The target is an AMP-binding protein from Pseudomonadota.

Target sequence: MLLPLSDVPRWYAERKPHGTIAIRHGQDTLTWDELEHGANRRARAFMAKGVKPGDFVAIGLPNGNAFFETSFAVWKCGATPTSLSWRGA

Starting nanobody, numbered sequentially along the chain: QVQLVETGGGLVQAGGSLRLSCAASGNIFNAPPMGWYRQAPGKQRELVAAIASSGRTKYADSVQGRFTISRDNAKNAVYLQMNSLTPEDTAVYFCNALILKRGDEAELYDYWGQGTQVTVSS

Computed backbone of the complex, before any changes:
């Protein structure tokens, strides 16, 4: 079964117990519901700034909750995230 | 654990061709976005080509028409066919993938290979 990446946060938020953790970086966490809500908000902002389906959007964020939310937001626009940074570790 | 393994680099004469391969291993969701970057000594890393889960592609202007990125979703692999190589293409080439690892807690990171040297002699 192939689930589009843009649908992943909603699919899990609807099917996992409320409060189920989606991502964790150190002590910082996001639940699937929080990831879904935040990604939708960022996607609306990106579309308002002109991001279109089929675009490639460079992300220059370190690993963490913002990186997750932004990546899913780009997918929700129908676009593809790409990396700006090289990490040696 | 997810790993990216690059192969296919080497020494080639100007005008020649090389094919780079990169495969992701590990328990992942299907079809991550993947790409190739390169870095020459003393220079910043630059995007060479990217490929979306859908197969849609983007190329740096300097390689458009000479390089072709493709993917095999069944193998979670990406390929870079490099034709009409010039000495300016000499660099370490890095595979990149934005991978969502399966599990109770998802892991989404951009992953990088170790790099493979491409050297184009005149």
């Amino acid at each position: 079964m192939l689930l589009p990446l843009s649908d992943v946060p909603r699919w899990y938020a609807e099917r996992k117990p409320h409060g189920t953790i989606a991502i964790r970086h150190g002590q910082d966490t996001l639940t699937w519901d929080e990831l879904e809500h935040g990604a939708n908000r960022r996607a609306r902002a990106f579309m308002a700034k002109g991001v279109k389906p089929g675009d490639f959007v460079a992300i220059g964020l370190p690993n963490g909750n913002a990186f997750f939310e932004t990546s899913f937001a780009v997918w929700k626009c129908g676009a593809t995230p790409t990396s700006l940074s090289w990490r040696g570790a | 654990q997810v790993q990216l393994v690059e192969t296919g680099g080497g020494l080639v004469q100007a005008g020649g061709s090389l094919r780079l391969s990169c495969a992701a291993s590990g328990n992942i969701f299907n079809a991550p976005p993947m790409g190739w970057y390169r870095q020459a000594p003393g220079k910043q890393r630059e995007l060479v080509a990217a490929i979306a889960s859908s197969g849609r592609t983007k190329y740096a202007d300097s390689v458009q028409g000479r390089f072709t990125i493709s993917r095999d979703n069944a193998k979670n692999a990406v390929y870079l066919q490099m034709n009409s190589l010039t000495p300016e293409d000499t660099a370490v080439y890095f595979c990149n993938a934005l991978i969502l690892k399966r599990g109770d807690e998802a892991e989404l990171y951009d992953y990088w290979g170790q790099g493979t040297q491409v050297t184009v002699s005149s």

The structures and binding effects described here may be plausible, but all are computed rather than measured.

## Positions 102 and 105

What happens on changing the binder's arginine 102 to isoleucine and glutamate 105 to tyrosine? Arg102 has no stable contact, while Glu105 touches target Ile21 and forms a salt bridge with target Arg24.

The variant ranks far better and becomes the parent sequence, the basis for further edits. Ile102 meets target Tyr12, and Tyr105 lies against target Ile21 and Arg24, hydrogen-bonding to the latter. Added packing probably helps, though either edit could be responsible.

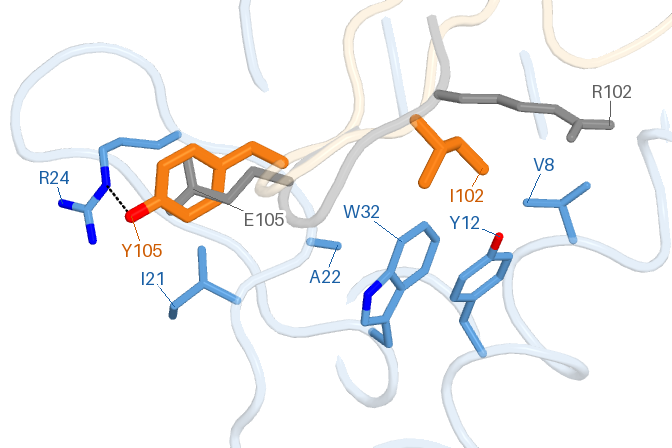
Arginine 102 to isoleucine and glutamate 105 to tyrosine (old side chains gray, new orange), with target Tyr12, Ile21 and Arg24 (blue). Dashes in these pictures mark polar contacts in a single prediction; some don't hold up in repeat predictions, and the text doesn't count them.

## Positions 96 and 106

How do asparagine 96 to threonine and alanine 106 to glycine fare? Asn96 grazes target Ser83; Ala106 shares a backbone hydrogen bond with target Ala22 and touches target Trp32.

They are predicted to impair binding and are dropped. Thr96 has no stable contact, and Gly106 keeps only the backbone bond, suggesting that alanine's methyl group is useful.

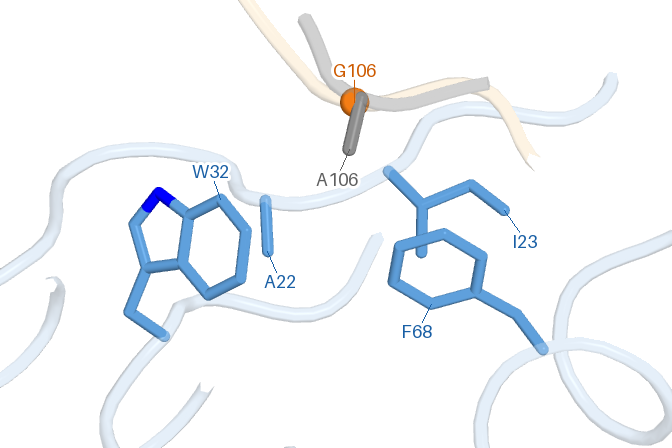
Alanine 106 to glycine, with target Ala22 and Trp32.

## Positions 30 and 33

What follows from asparagine 30 to valine and proline 33 to tyrosine? Asn30 hydrogen-bonds to the target's Leu3 backbone and touches its Leu5; Pro33 rests on target Trp75 and Thr80.

A large predicted loss leaves the parent sequence in place. Val30 meets target Met1 instead, while Tyr33 contacts target Phe56, Thr80 and Thr82. The lost hydrogen bond and rearranged packing may both contribute.

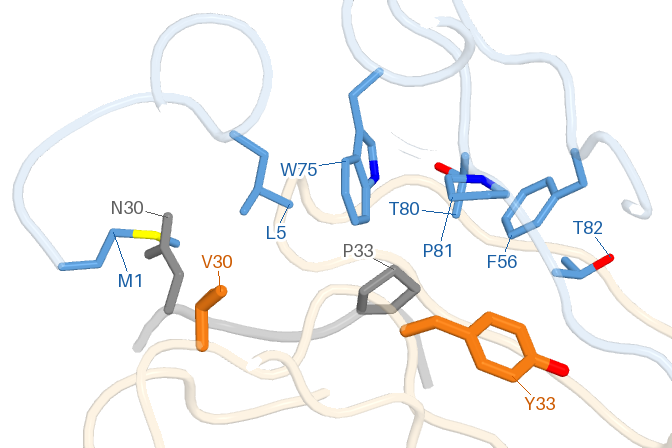
Asparagine 30 to valine and proline 33 to tyrosine, with target Met1, Leu5, Phe56 and Thr80.

## Positions 100 and 105

What about leucine 100 to tryptophan with tyrosine 105 to leucine? Leu100 sits among target Leu5, Val8 and Phe72, and Tyr105 engages target Ile21 and Arg24.

This variant ranks far worse and is discarded. Trp100 loses target Phe72, and Leu105 loses target Arg24. The bulky indole may fit poorly, and leucine cannot supply tyrosine's hydrogen bond.

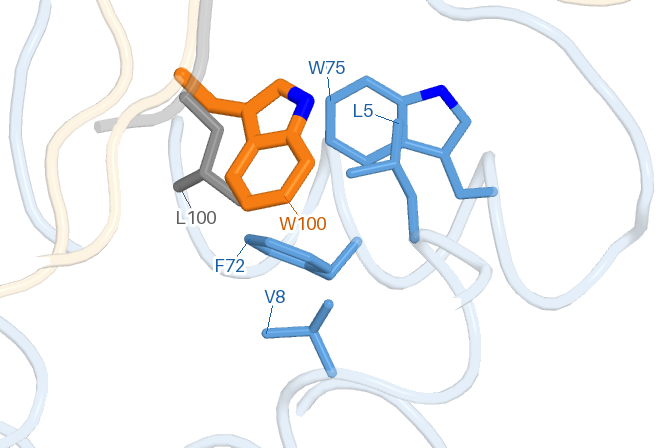
Leucine 100 to tryptophan, with target Leu5, Val8 and Phe72.

## Positions 57 and 100

How does the binder respond to threonine 57 to proline and leucine 100 to threonine? Thr57 brushes target Phe56, while Leu100 contacts target Leu5, Val8 and Phe72.

It is predicted to bind far more weakly, so neither edit stays. No reliable pose emerges. Proline could strain the backbone, or threonine could be too small and polar for this hydrophobic patch.

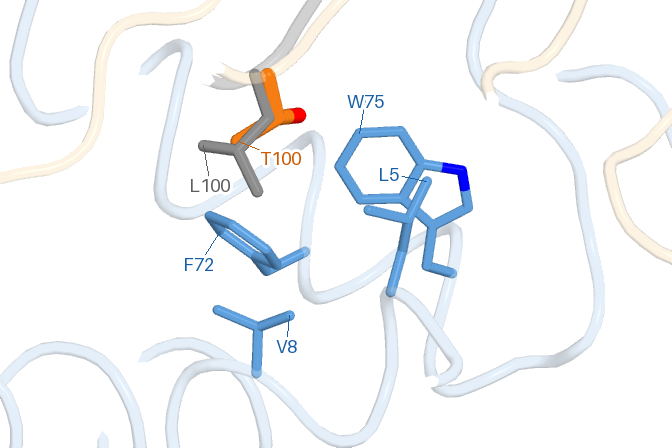
Leucine 100 to threonine, with target Leu5, Val8 and Phe72.

## Positions 30 and 33 again

What do asparagine 30 to tryptophan and proline 33 to tryptophan do? Asn30 engages target Leu3 and Leu5, and Pro33 target Trp75 and Thr80.

The variant ranks far worse and is set aside. Its placement is uncertain, so crowding by two large rings is only a possible explanation.

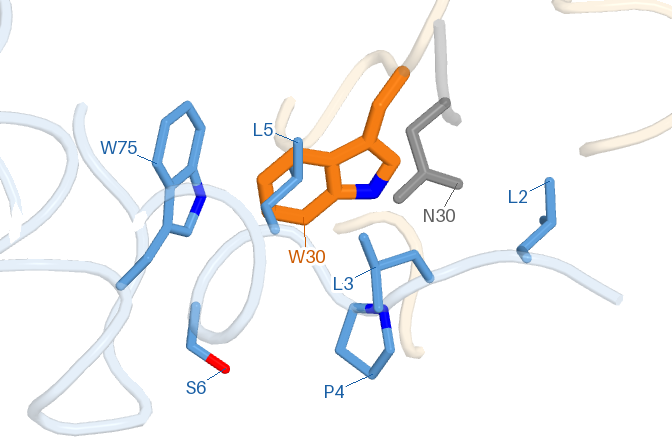
Asparagine 30 to tryptophan, overlaid on the parent's pose, with target Leu3 and Leu5.

## Positions 96 and 108

What comes of asparagine 96 to histidine and leucine 108 to histidine? Asn96 skims target Ser83, whereas Leu108 nestles among target Phe67, Phe68 and Trp75.

The predicted loss is large, and the parent sequence stands. No dependable pose shows why, but polar histidine may suit that aromatic cluster less than leucine does.

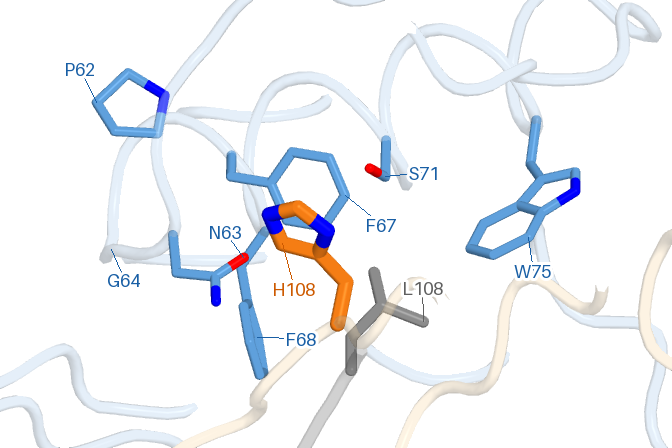
Leucine 108 to histidine, overlaid on the parent's pose, with target Phe67, Phe68 and Trp75.

## Positions 107 and 110

Where do glutamate 107 to histidine and aspartate 110 to serine lead? Glu107 lightly touches target Phe68, and Asp110 hydrogen-bonds to target Ser83.

Predicted binding is about the same, and the edits are not kept. His107 and Ser110 preserve those contacts, suggesting that neither negative charge is essential.

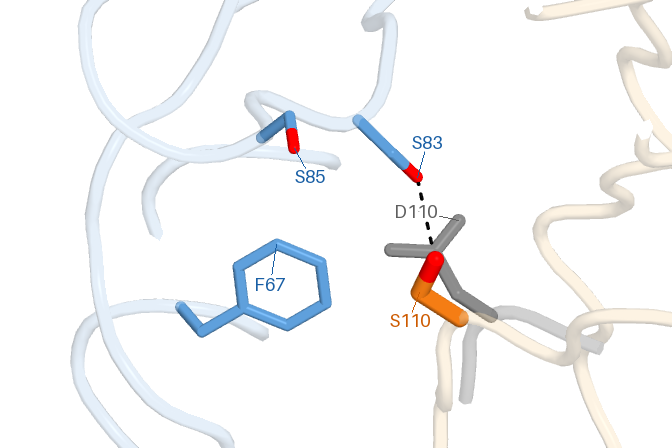
Aspartate 110 to serine, with target Phe67, Ser83 and Ser85.

## Positions 32 and 56

What is the effect of proline 32 to aspartate and arginine 56 to asparagine? Pro32 lacks a stable contact, while Arg56 lies against target Gly54 and Phe56.

The variant is predicted to bind better and becomes the parent sequence. Asp32 touches target Leu5 and Trp75, hydrogen-bonding to the latter, and Asn56 retains target Phe56. Pairing a carboxylate with the indole NH plausibly helps, although neither edit is tested alone.

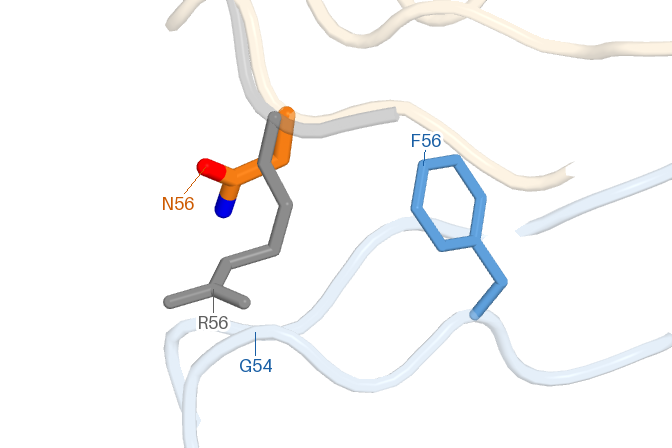
Arginine 56 to asparagine, with target Gly54 and Phe56.

## Positions 33 and 106

How does proline 33 to alanine combine with alanine 106 to leucine? Pro33 now touches target Thr80 and Pro81; Ala106 bonds to the target's Ala22 backbone and meets its Trp32 and Phe68.

The pair ranks worse and is dropped. Leu106 adds target Ile23 and Phe72, but Ala33 makes only glancing contacts, and binder Leu98 loses target Phe67 and Trp75. Those losses may outweigh the added packing.

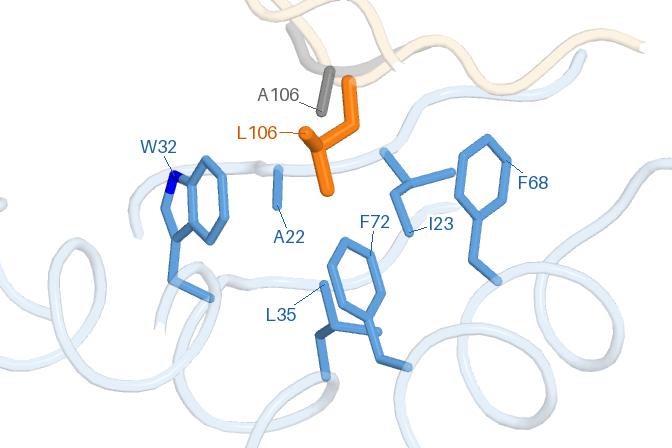
Alanine 106 to leucine, with target Ile23, Trp32, Phe68 and Phe72.

## Positions 57 and 102

What results from threonine 57 to leucine and isoleucine 102 to methionine? Thr57 grazes target Phe56, and Ile102 rests on target Tyr12.

The variant ranks about level with the parent sequence, which stays. Leu57 remains peripheral, while Met102 keeps target Tyr12 and adds Trp32. Position 102 seems to accept either hydrophobic side chain.

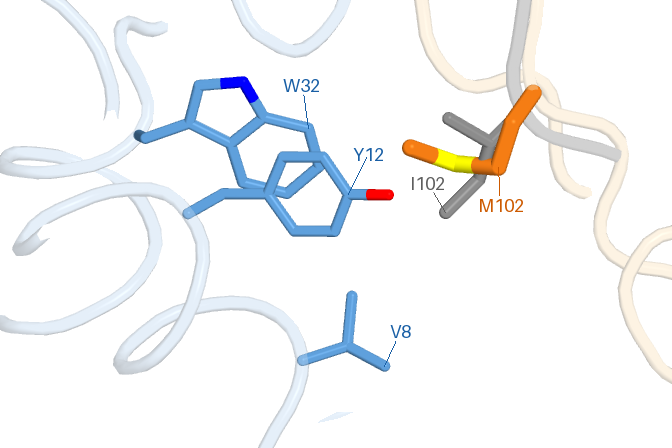
Isoleucine 102 to methionine, with target Tyr12 and Trp32.

## Positions 29 and 32

How do phenylalanine 29 to isoleucine and aspartate 32 to arginine perform? Phe29 touches target Val8; Asp32 contacts target Leu5 and hydrogen-bonds to target Trp75.

They are predicted to impair binding greatly and are discarded. Ile29 has no lasting contact, and Arg32 keeps only target Leu5. Isoleucine probably lacks the reach, and arginine's side chain cannot accept the indole's hydrogen bond.

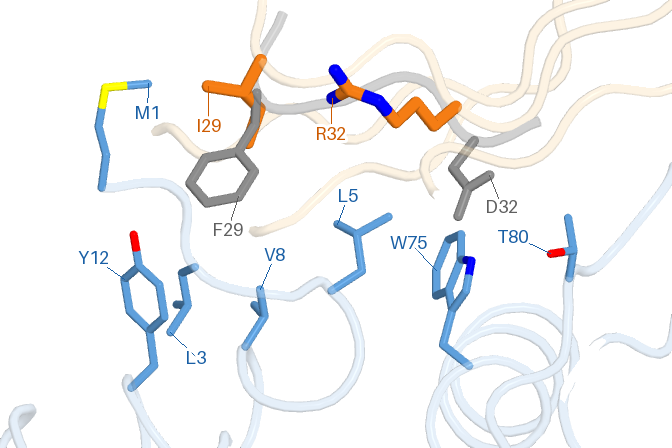
Phenylalanine 29 to isoleucine and aspartate 32 to arginine, with target Leu5, Val8 and Trp75.

## Positions 100 and 105 again

What happens with leucine 100 to methionine and tyrosine 105 to glutamate? Leu100 currently contacts target Leu5 and Phe72, and Tyr105 target Ile21 and Arg24.

The variant ranks far worse, so the parent sequence remains. Those contacts persist, Met100 adds target Val8, and Glu105 restores the salt bridge to target Arg24. The contacts do not explain this result.

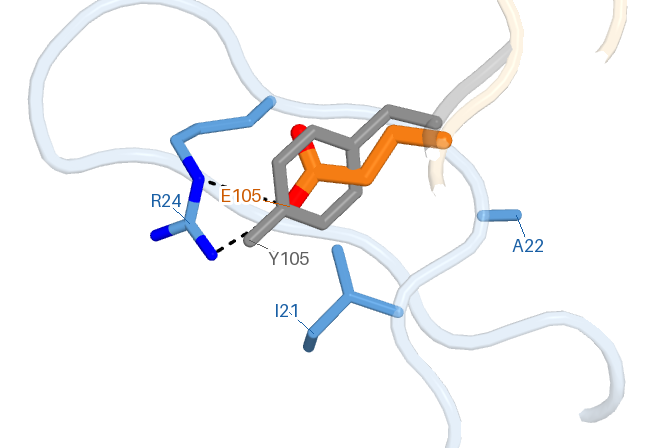
Tyrosine 105 to glutamate, with target Ile21 and Arg24.

## Positions 50 and 106

What does alanine 50 to glycine do alongside alanine 106 to leucine? Ala50 touches target Phe56, and Ala106 engages target Ala22, Trp32 and Phe68.

A predicted gain makes this the parent sequence. Gly50 leaves target Phe56 and grazes target Trp86, which binder Pro33 now contacts. Leu106 again adds target Ile23 and Phe72. Since it makes the same contacts in the lower-ranking Ala33 variant, the accompanying edit appears to matter.

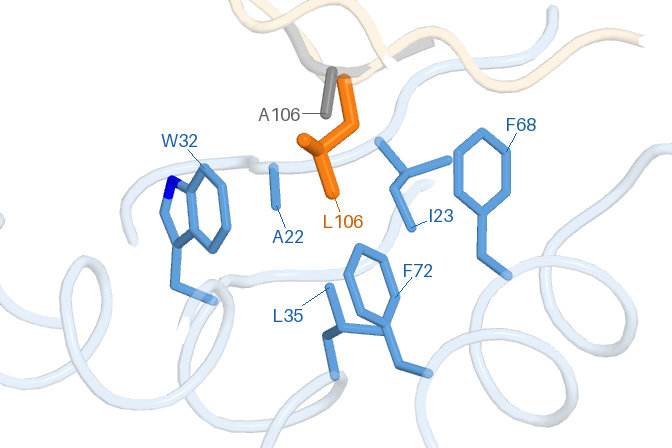
Alanine 106 to leucine, with target Ala22, Ile23, Trp32 and Phe72.

## Positions 32 and 105

What follows from aspartate 32 to isoleucine and tyrosine 105 to aspartate? Asp32 hydrogen-bonds to target Trp75 beside Leu5, and Tyr105 to target Arg24 beside Ile21 and Ala22.

The variant is predicted to bind far worse and is dropped. It cannot be placed reliably, but losing the acceptor at 32 or the ring at 105 could be responsible.

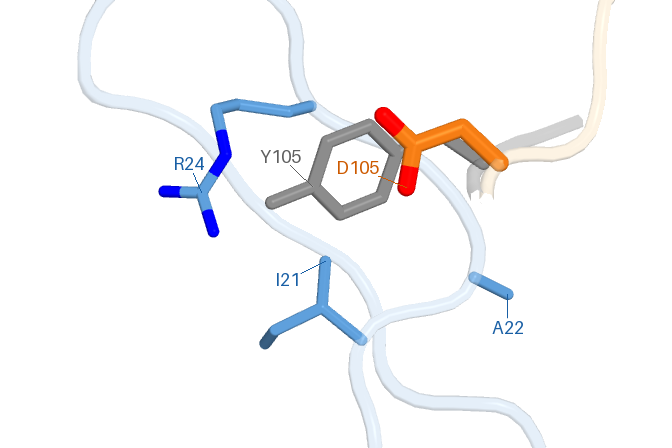
Tyrosine 105 to aspartate, with target Ile21, Ala22 and Arg24.

## Positions 32 and 108

How do aspartate 32 to serine and leucine 108 to glutamine fare? Asp32 engages target Leu5 and Trp75, and Leu108 target Phe67, Phe68 and Trp75.

They bring a large predicted loss and are not kept. Ser32 loses the hydrogen bond, while Gln108 gains one to target Ser71 but loses target Phe67. Serine may be too short, and glutamine too polar.

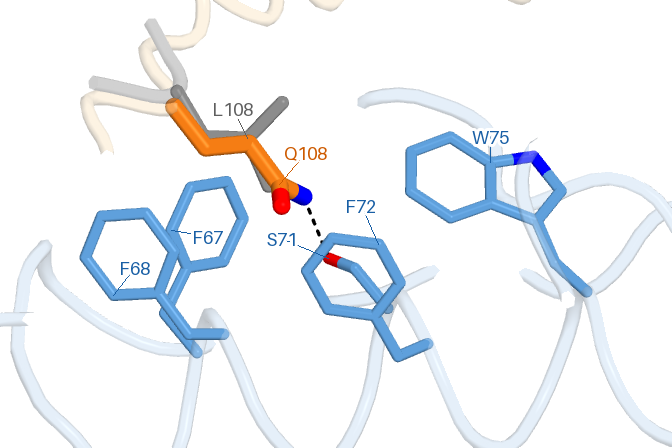
Leucine 108 to glutamine, with target Phe67, Phe68, Ser71 and Trp75.

## What this target wants

The best design carries Asp32, Gly50, Asn56, Ile102, Tyr105 and Leu106. It ranks far better than the start and has a confidently predicted interface.

Final sequence: QVQLVETGGGLVQAGGSLRLSCAASGNIFNADPMGWYRQAPGKQRELVAGIASSGNTKYADSVQGRFTISRDNAKNAVYLQMNSLTPEDTAVYFCNALILKIGDYLELYDYWGQGTQVTVSS

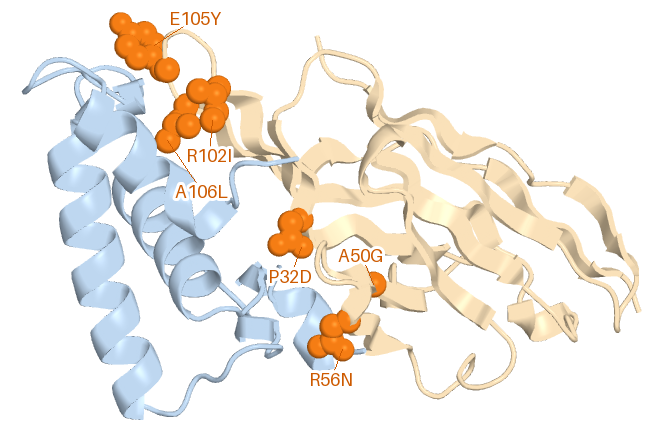
The final complex, with the target pale blue, the binder pale orange and changed side chains as orange spheres.

The predictions favor aliphatic side chains in the binder's CDR3 loop. Leucines 98, 100, 106 and 108 cover target Phe67, Phe68, Phe72 and Trp75, and isoleucine or methionine at 102 meets target Tyr12. Tyr105 lies against target Arg24, while the backbone at 106 pairs with target Ala22.

In CDR1, they favor aromatic Phe29 and polar Asn30 near the target's N-terminus, aspartate at 32 to accept a hydrogen bond from target Trp75, and proline at 33. Binder positions 57, 107 and 110 appear more tolerant.

They disfavor polar residues at 100 or 108, large rings at 30, 33 or 100, glycine at 106, and acids at 105 despite the nearby arginine. Because edits come in pairs, each single-position preference remains an inference.